Substitutions in a 68-residue minibinder against an FkbM family methyltransferase

Target, from Phascolarctobacterium succinatutens (possibly a single domain of the methyltransferase): MPVTTIDSVAAGRQMTMIKMDVEGAEVQAIFGGRQTIGSCKPKLFVAAYHYDIDLFRLPLLLWELVPEYKIYLRKHPYVPAWELNFICIEK

Starting binder: QLLSRAEWDARVGRPGDEPPEDRAEIEALERDIERRLARRDRLEPVPAEGETIFVDLDDGNVLIVEPN

The two are predicted to dock like this:
Amino acid sequence: MPVTTIDSVAAGRQMTMIKMDVEGAEVQAIFGGRQTIGSCKPKLFVAAYHYDIDLFRLPLLLWELVPEYKIYLRKHPYVPAWELNFICIEK
Amino acid sequence: QLLSRAEWDARVGRPGDEPPEDRAEIEALERDIERRLARRDRLEPVPAEGETIFVDLDDGNVLIVEPN
């Protein structure tokens, strides 16, 4: 079975926004999109509630790709549990 | 590798700490995502649960990527 990644779906197209909530596979999803994220620097909305460790590792990974990202933690009450997301915007 | 607590406290923005221009941009993004999710829920017969990547293209189209 072929593996679908953000980079393979992008196929060199410009991306302006990516939202990911992939059940704890956010690190793998970001890695699979590393070329697109590094080049397009899209606005990101990344789930931070699946693993506690993600609160501390996701910003590092994202800053390795785009050092100028401003990363905000936001709480969104419209889901069944209180959900936390990182929002990344380019300066 | 992990941020230390001190690095996290210094570098990650929390609610209320955003400059006004960043807050406006964040809120616009949040509204755009909510609108897109509401539209997807209306169009899908059975919404996929929990595993969605939305990818916005510069031509205004959105890609939805299922994790493997």

The site had three parts. The binder's first helix and flanking loops covered a hydrophobic patch formed by target F56, P59, L60 and W63. Its second helix crossed a sheet surface bearing target K43, F45, Y72, R74 and I87. Its second strand made backbone hydrogen bonds along the target's edge from T16 to D21.

All structures and outcomes were computed rather than measured, and real binding may differ. Each variant was compared with its parent, the best design up to that point.

1. With T52→I, predicted affinity stayed about level with the parent's. Binder T52, in the second strand, had made a backbone hydrogen bond with target D21, whereas isoleucine only grazed target K19 and D21. Losing that bond carried no evident cost, and the starting design remained the parent.

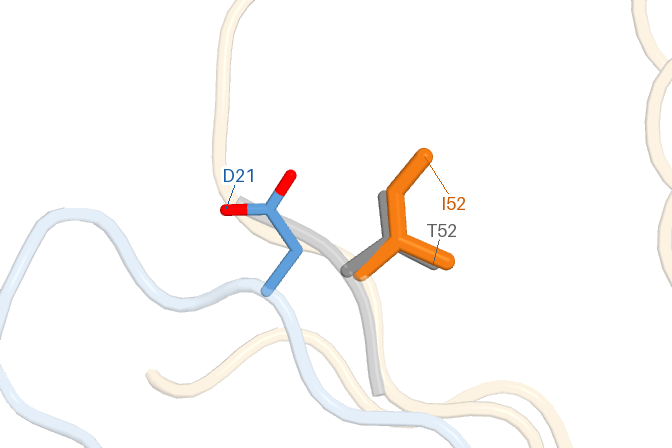
Binder T52→I is shown beside target D21, with the old side chain in gray, the new one in orange and the target residue in blue. Dashes in these pictures mark polar contacts in a single prediction; a bond that most other predictions lack is treated as absent in the text.

2. The binder carrying L29→M roughly matched the parent in modelled binding. Binder L29, in the second helix, had only brushed target M17, K43, L44 and I87. The longer, flexible methionine settled against these residues and target F45, while binder Q1 left target L60. The closer fit brought no net gain, and the substitution was not kept.

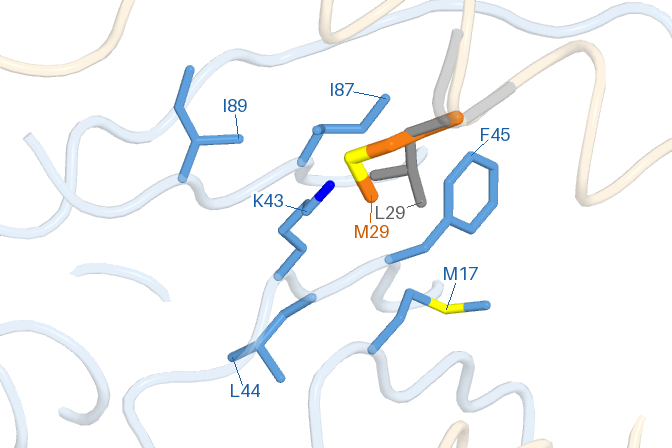
Binder L29→M is shown with target M17, K43, L44, F45 and I87.

3. The variant combining V12→K, D56→N, D58→Y and N68→Q had lower predicted affinity than the parent. In the loop after the first helix, binder residue 12 exchanged target P59 for L73. Binder residues 56 and 58 lost their backbone hydrogen bonds to target T16, M17 and Q14, residue 68 stayed off the interface, and the pose shifted. Lost pairing or a charge near the hydrophobic patch could have been responsible. The set was discarded.

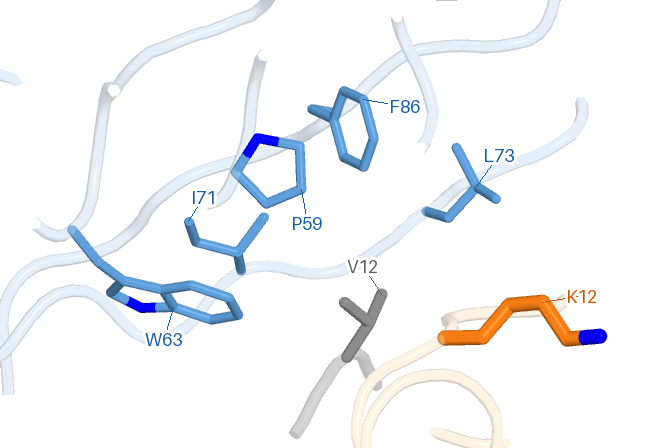
Binder V12→K is shown with target P59, W63, I71, L73 and F86.

4. D56→I in the binder left computed binding essentially unchanged. Like aspartate, isoleucine at this second-strand position made backbone hydrogen bonds with target T16 and M17 and rested against M17. An interaction made largely through the main chain plausibly had little need of the carboxylate. The parent was retained.

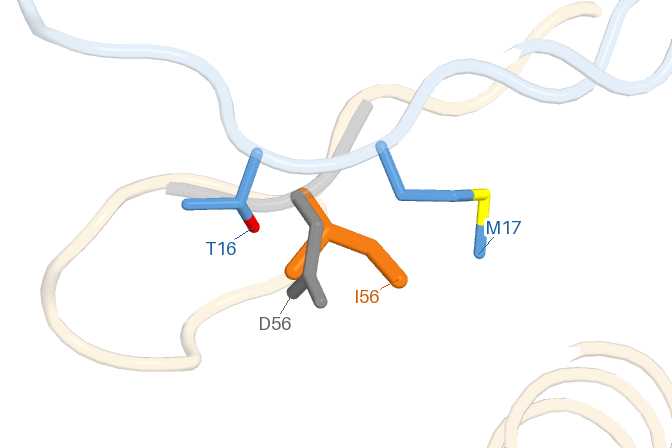
Binder D56→I is shown beside target T16 and M17.

5. Given L3→F, R11→K, L57→H and V65→F, the binder was expected to bind about as well as the parent. In a shifted pose, binder residue 3 lost target F56, P59 and W63 but kept L60, and K11 stayed on target W63. Binder H57 gained a hydrogen bond to target R13 but lost M15. In the third strand, where binder V65 had made little contact, phenylalanine lay against target I6, M20 and V22, and its backbone paired with K19 and D21. Gains and losses may have cancelled, and none of the substitutions was kept.

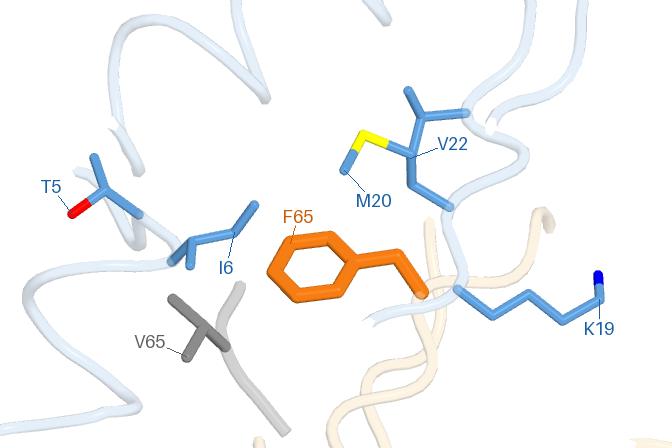
Binder V65→F is shown with target I6, K19, M20 and V22, with the old binder superimposed on the new pose.

6. With L3→V, predicted affinity fell far below the parent's. Binder L3, in the N-terminal loop, had made a backbone hydrogen bond with target F56 and lain across F56, P59, L60 and W63. The shorter, β-branched valine may have fitted this patch poorly, but the variant could not be placed reliably on the target, so its contacts were unknown. Leucine was retained.

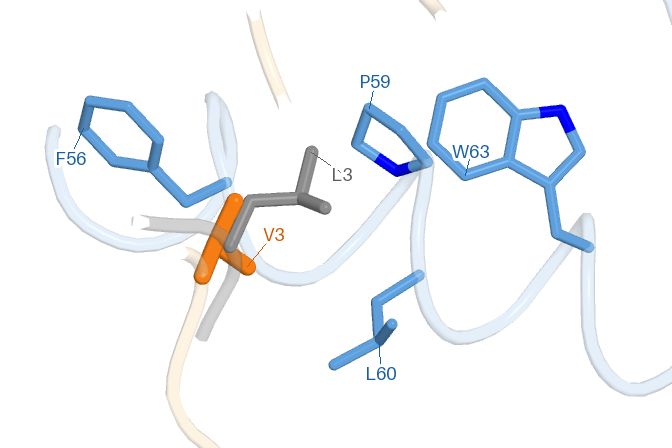
Binder L3→V is shown with target F56, P59, L60 and W63.

7. The L29→I variant's modelled affinity was about the same as the parent's. Leucine's light contacts with the sheet gave way to packing against target K43 alone. Elsewhere, binder W8 gained target L55 and P59, while binder Q1 and L2 lost contacts. As with methionine, exchanging one medium-sized hydrophobic side chain for another made little difference, and the parent stood.

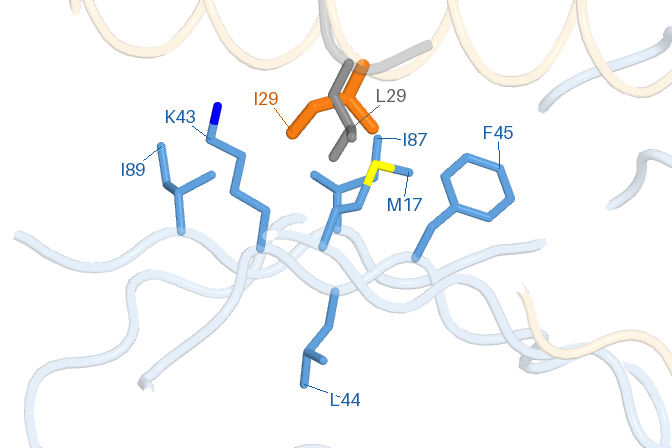
Binder L29→I is shown with target M17, K43, L44, F45 and I87.

8. D9→L in the binder greatly strengthened predicted binding. Neither residue at this first-helix position touched the target steadily, so direct contact did not explain the gain. The pose shifted: binder W8 reached target P59, binder V12 reached target W63, and binder R11 hydrogen-bonded to the backbone of target P67, while the binder's N-terminus lost contacts. Leucine may have stabilized the helix or removed an unfavorable charge near the hydrophobic patch. This variant became the parent.

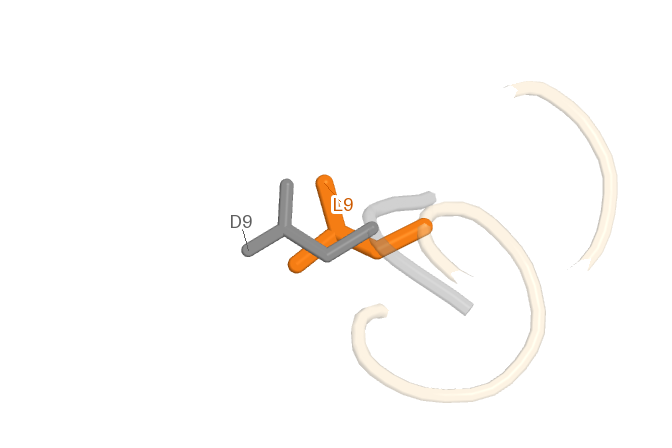
Binder D9→L is shown with no target residue near enough to be drawn.

9. Given V12→I, the binder was expected to bind far worse than its new parent. Isoleucine kept valine's contacts with target P59 and W63 and added I71 and F86. However, the pose shifted, with binder L29 exchanging target K43 and F45 for M17 and binder L37 leaving target K19. Extra bulk in the loop may have unsettled the second helix in this background. The substitution was rejected.

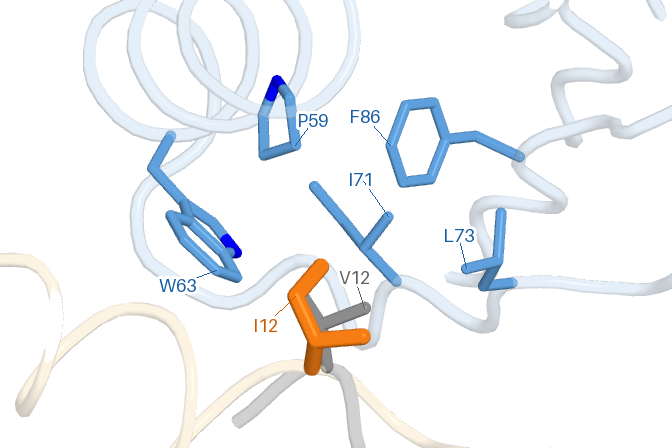
Binder V12→I is shown with target P59, W63, I71, L73 and F86.

10. With E51→F, computed affinity improved over the parent's. Binder E51, in the second strand, had only skimmed target V22 and A29, whereas phenylalanine packed against both. These small nonpolar side chains probably suited an aromatic ring better than a carboxylate. Binder L29 also gained target M17 and I87 and lost F45. E51→F was carried forward with D9→L.

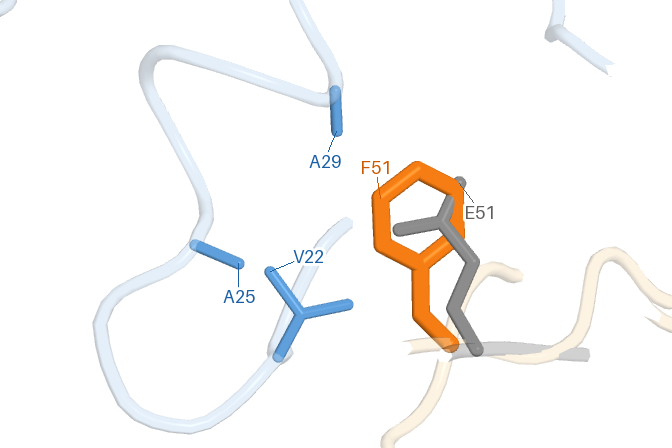
Binder E51→F is shown with target V22, A25 and A29.

11. The binder carrying D32→E underperformed the parent in modelled binding. The longer side chain, in the second helix, rested on target M17, which aspartate had scarcely reached. Among other changes, binder D22 lost target I89 and binder L29 lost target I87. Bringing a charged group toward methionine may have offered too little to offset these losses, and aspartate was retained.

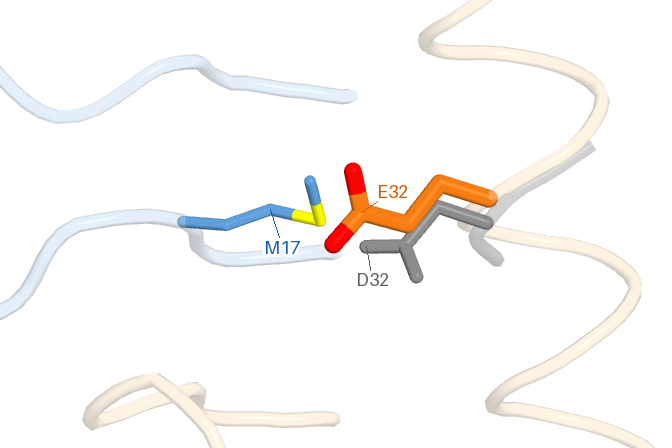
Binder D32→E is shown beside target M17.

12. The variant combining V12→I, G13→I, L29→F and V46→H had higher predicted affinity than the parent. Binder I12 added target F86, and binder I13 kept glycine's backbone bonds to target I71 and L73 while laying a side chain on Y72. Binder F29 added target L44 and F45, plausibly covering the sheet more fully, and binder H46, in the first strand, stayed on target V9. No single substitution could be credited, and V12→I alone had been strongly unfavorable in an earlier parent. All four were carried forward.

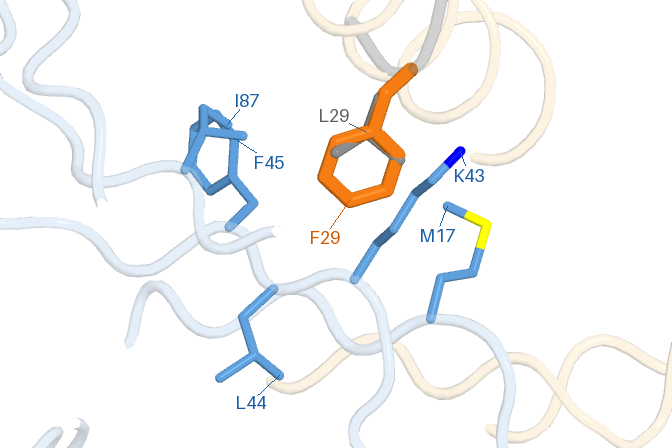
Binder L29→F is shown with target M17, K43, L44, F45 and I87.

13. P67→K in the binder left computed binding about where it was. Near the C-terminus, lysine preserved proline's contacts with target V22 and E23, and added a backbone hydrogen bond with D21 and a salt bridge with E23. The cost of desolvating and ordering a flexible, charged residue may have offset those bonds. Proline was retained.

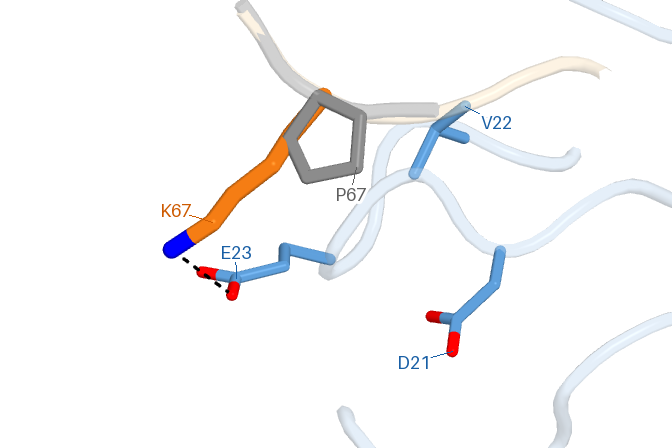
Binder P67→K is shown with target D21, V22 and E23.

14. Given R14→W, P15→Q, E18→D and L63→V, the binder was expected to bind worse than the parent. In the loop between the helices, binder residue 14 still only grazed target L73, and Q15 loosened proline's hold on target L73 and K75. The shorter binder D18 lost both target Y72 and the salt bridge to R74. In the third strand, binder V63 kept its backbone pairing and target I18 but no longer reached I6 or M15. Any of these losses could have contributed, and the set was discarded.

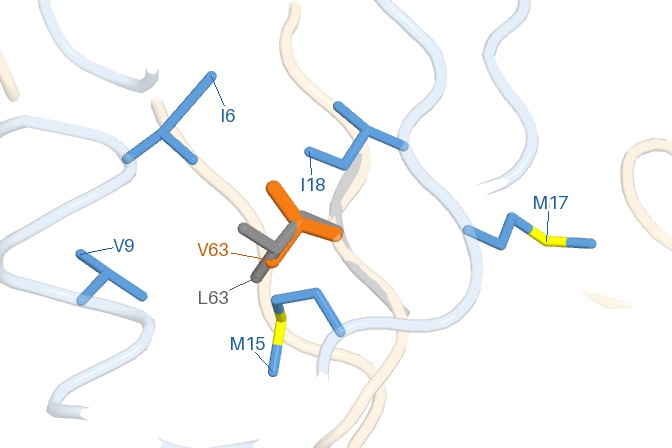
Binder L63→V is shown with target I6, V9, M15, M17 and I18.

15. With H46→W, the parent's predicted affinity was roughly preserved. Tryptophan lay against target V9, as histidine and valine had before it. The larger ring found no additional partner, suggesting that this first-strand position tolerated a range of sizes. Histidine stayed.

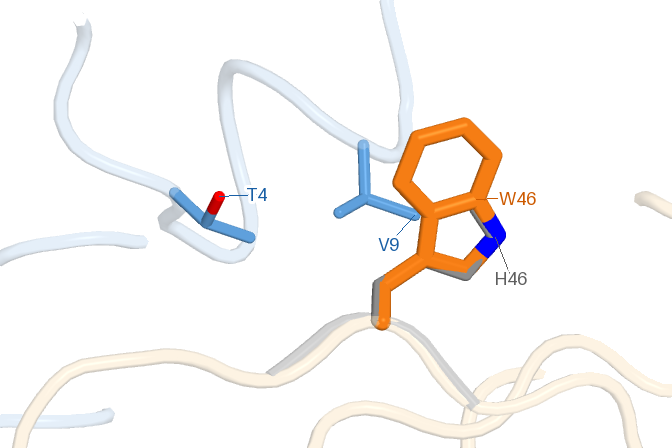
Binder H46→W is shown beside target T4 and V9.

16. The binder carrying L9→V, I12→L, P15→V and E30→D fell short of the parent in modelled binding. In this parent, binder L9 sat against target F56, P59 and L60, whereas valine made no lasting contact. Binder L12 exchanged target P59 for I71 and L73, binder V15 paired with the backbone of target L73, and binder D30 kept the salt bridge to target R74. Binder E18 and I26, however, lost their contacts with that arginine. Poorer coverage by residue 9 was one possible cause, though it was not isolated. The set was rejected.

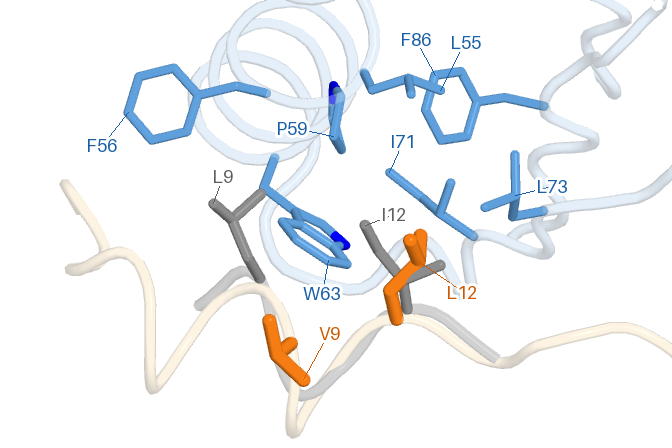
Binder I12→L and L9→V are shown with target F56, P59, W63, I71, L73 and F86.

17. The I13→V variant's computed affinity was about the same as the parent's. Valine preserved the loop's backbone hydrogen bonds with target I71 and L73 and its contact with Y72, and added K70, while binder W8 lost target L60. Either β-branched residue appeared to suit this pairing, and isoleucine was retained.

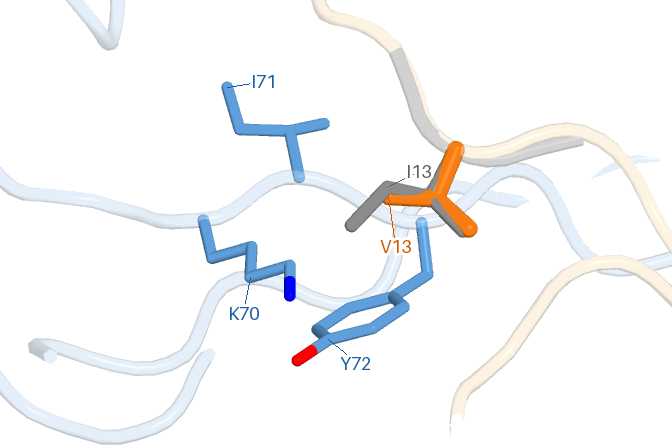
Binder I13→V is shown with target K70, I71 and Y72.

The best design overall was variant 12, which carried D9→L, V12→I, G13→I, L29→F, V46→H and E51→F. Its interface was modelled with confidence, and it was predicted to bind far better than the starting design.

Final binder: QLLSRAEWLARIIRPGDEPPEDRAEIEAFERDIERRLARRDRLEPHPAEGFTIFVDLDDGNVLIVEPN

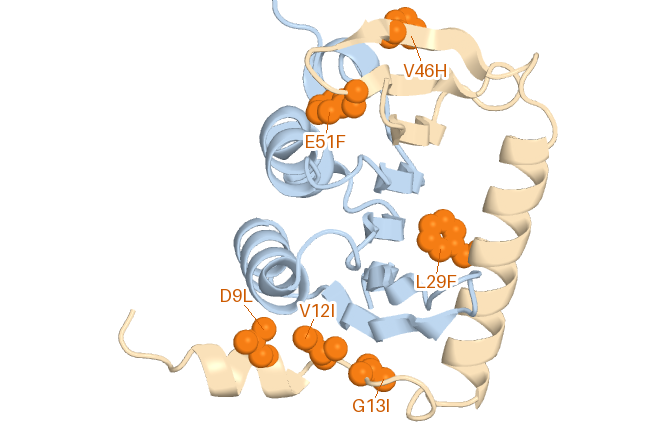
The whole final complex is shown with the target in pale blue, the binder in pale orange and the side chains that differ from the start as orange spheres.

At the patch formed by target F56, P59, L60 and W63, the predictions favored a hydrophobic face, supplied by binder W8, L9 and I12. Leucine in place of aspartate at position 9 gave the largest gain, although it initially made no steady contact. On the sheet, they favored a design with backbone pairing and a β-branched side chain at binder position 13, and nonpolar residues at 26, 29 and 33. Around these, binder E18, D22, E25 and E30 met the positive charges of target K43, K70, R74 and K91.

Along the target's edge, the predictions favored phenylalanine over glutamate at binder position 51, against target V22 and A29. Backbone pairing there had passed from the binder's second strand to its N61, L63 and V65, with binder I53, L63 and V65 gathered around target I6. The changes to avoid were L3→V in the starting design, D32→E, and V12→I on its own. Sets that placed lysine at binder position 12 or shortened residues 9, 18 or 63 were also disfavored, although the individual effects were not separated.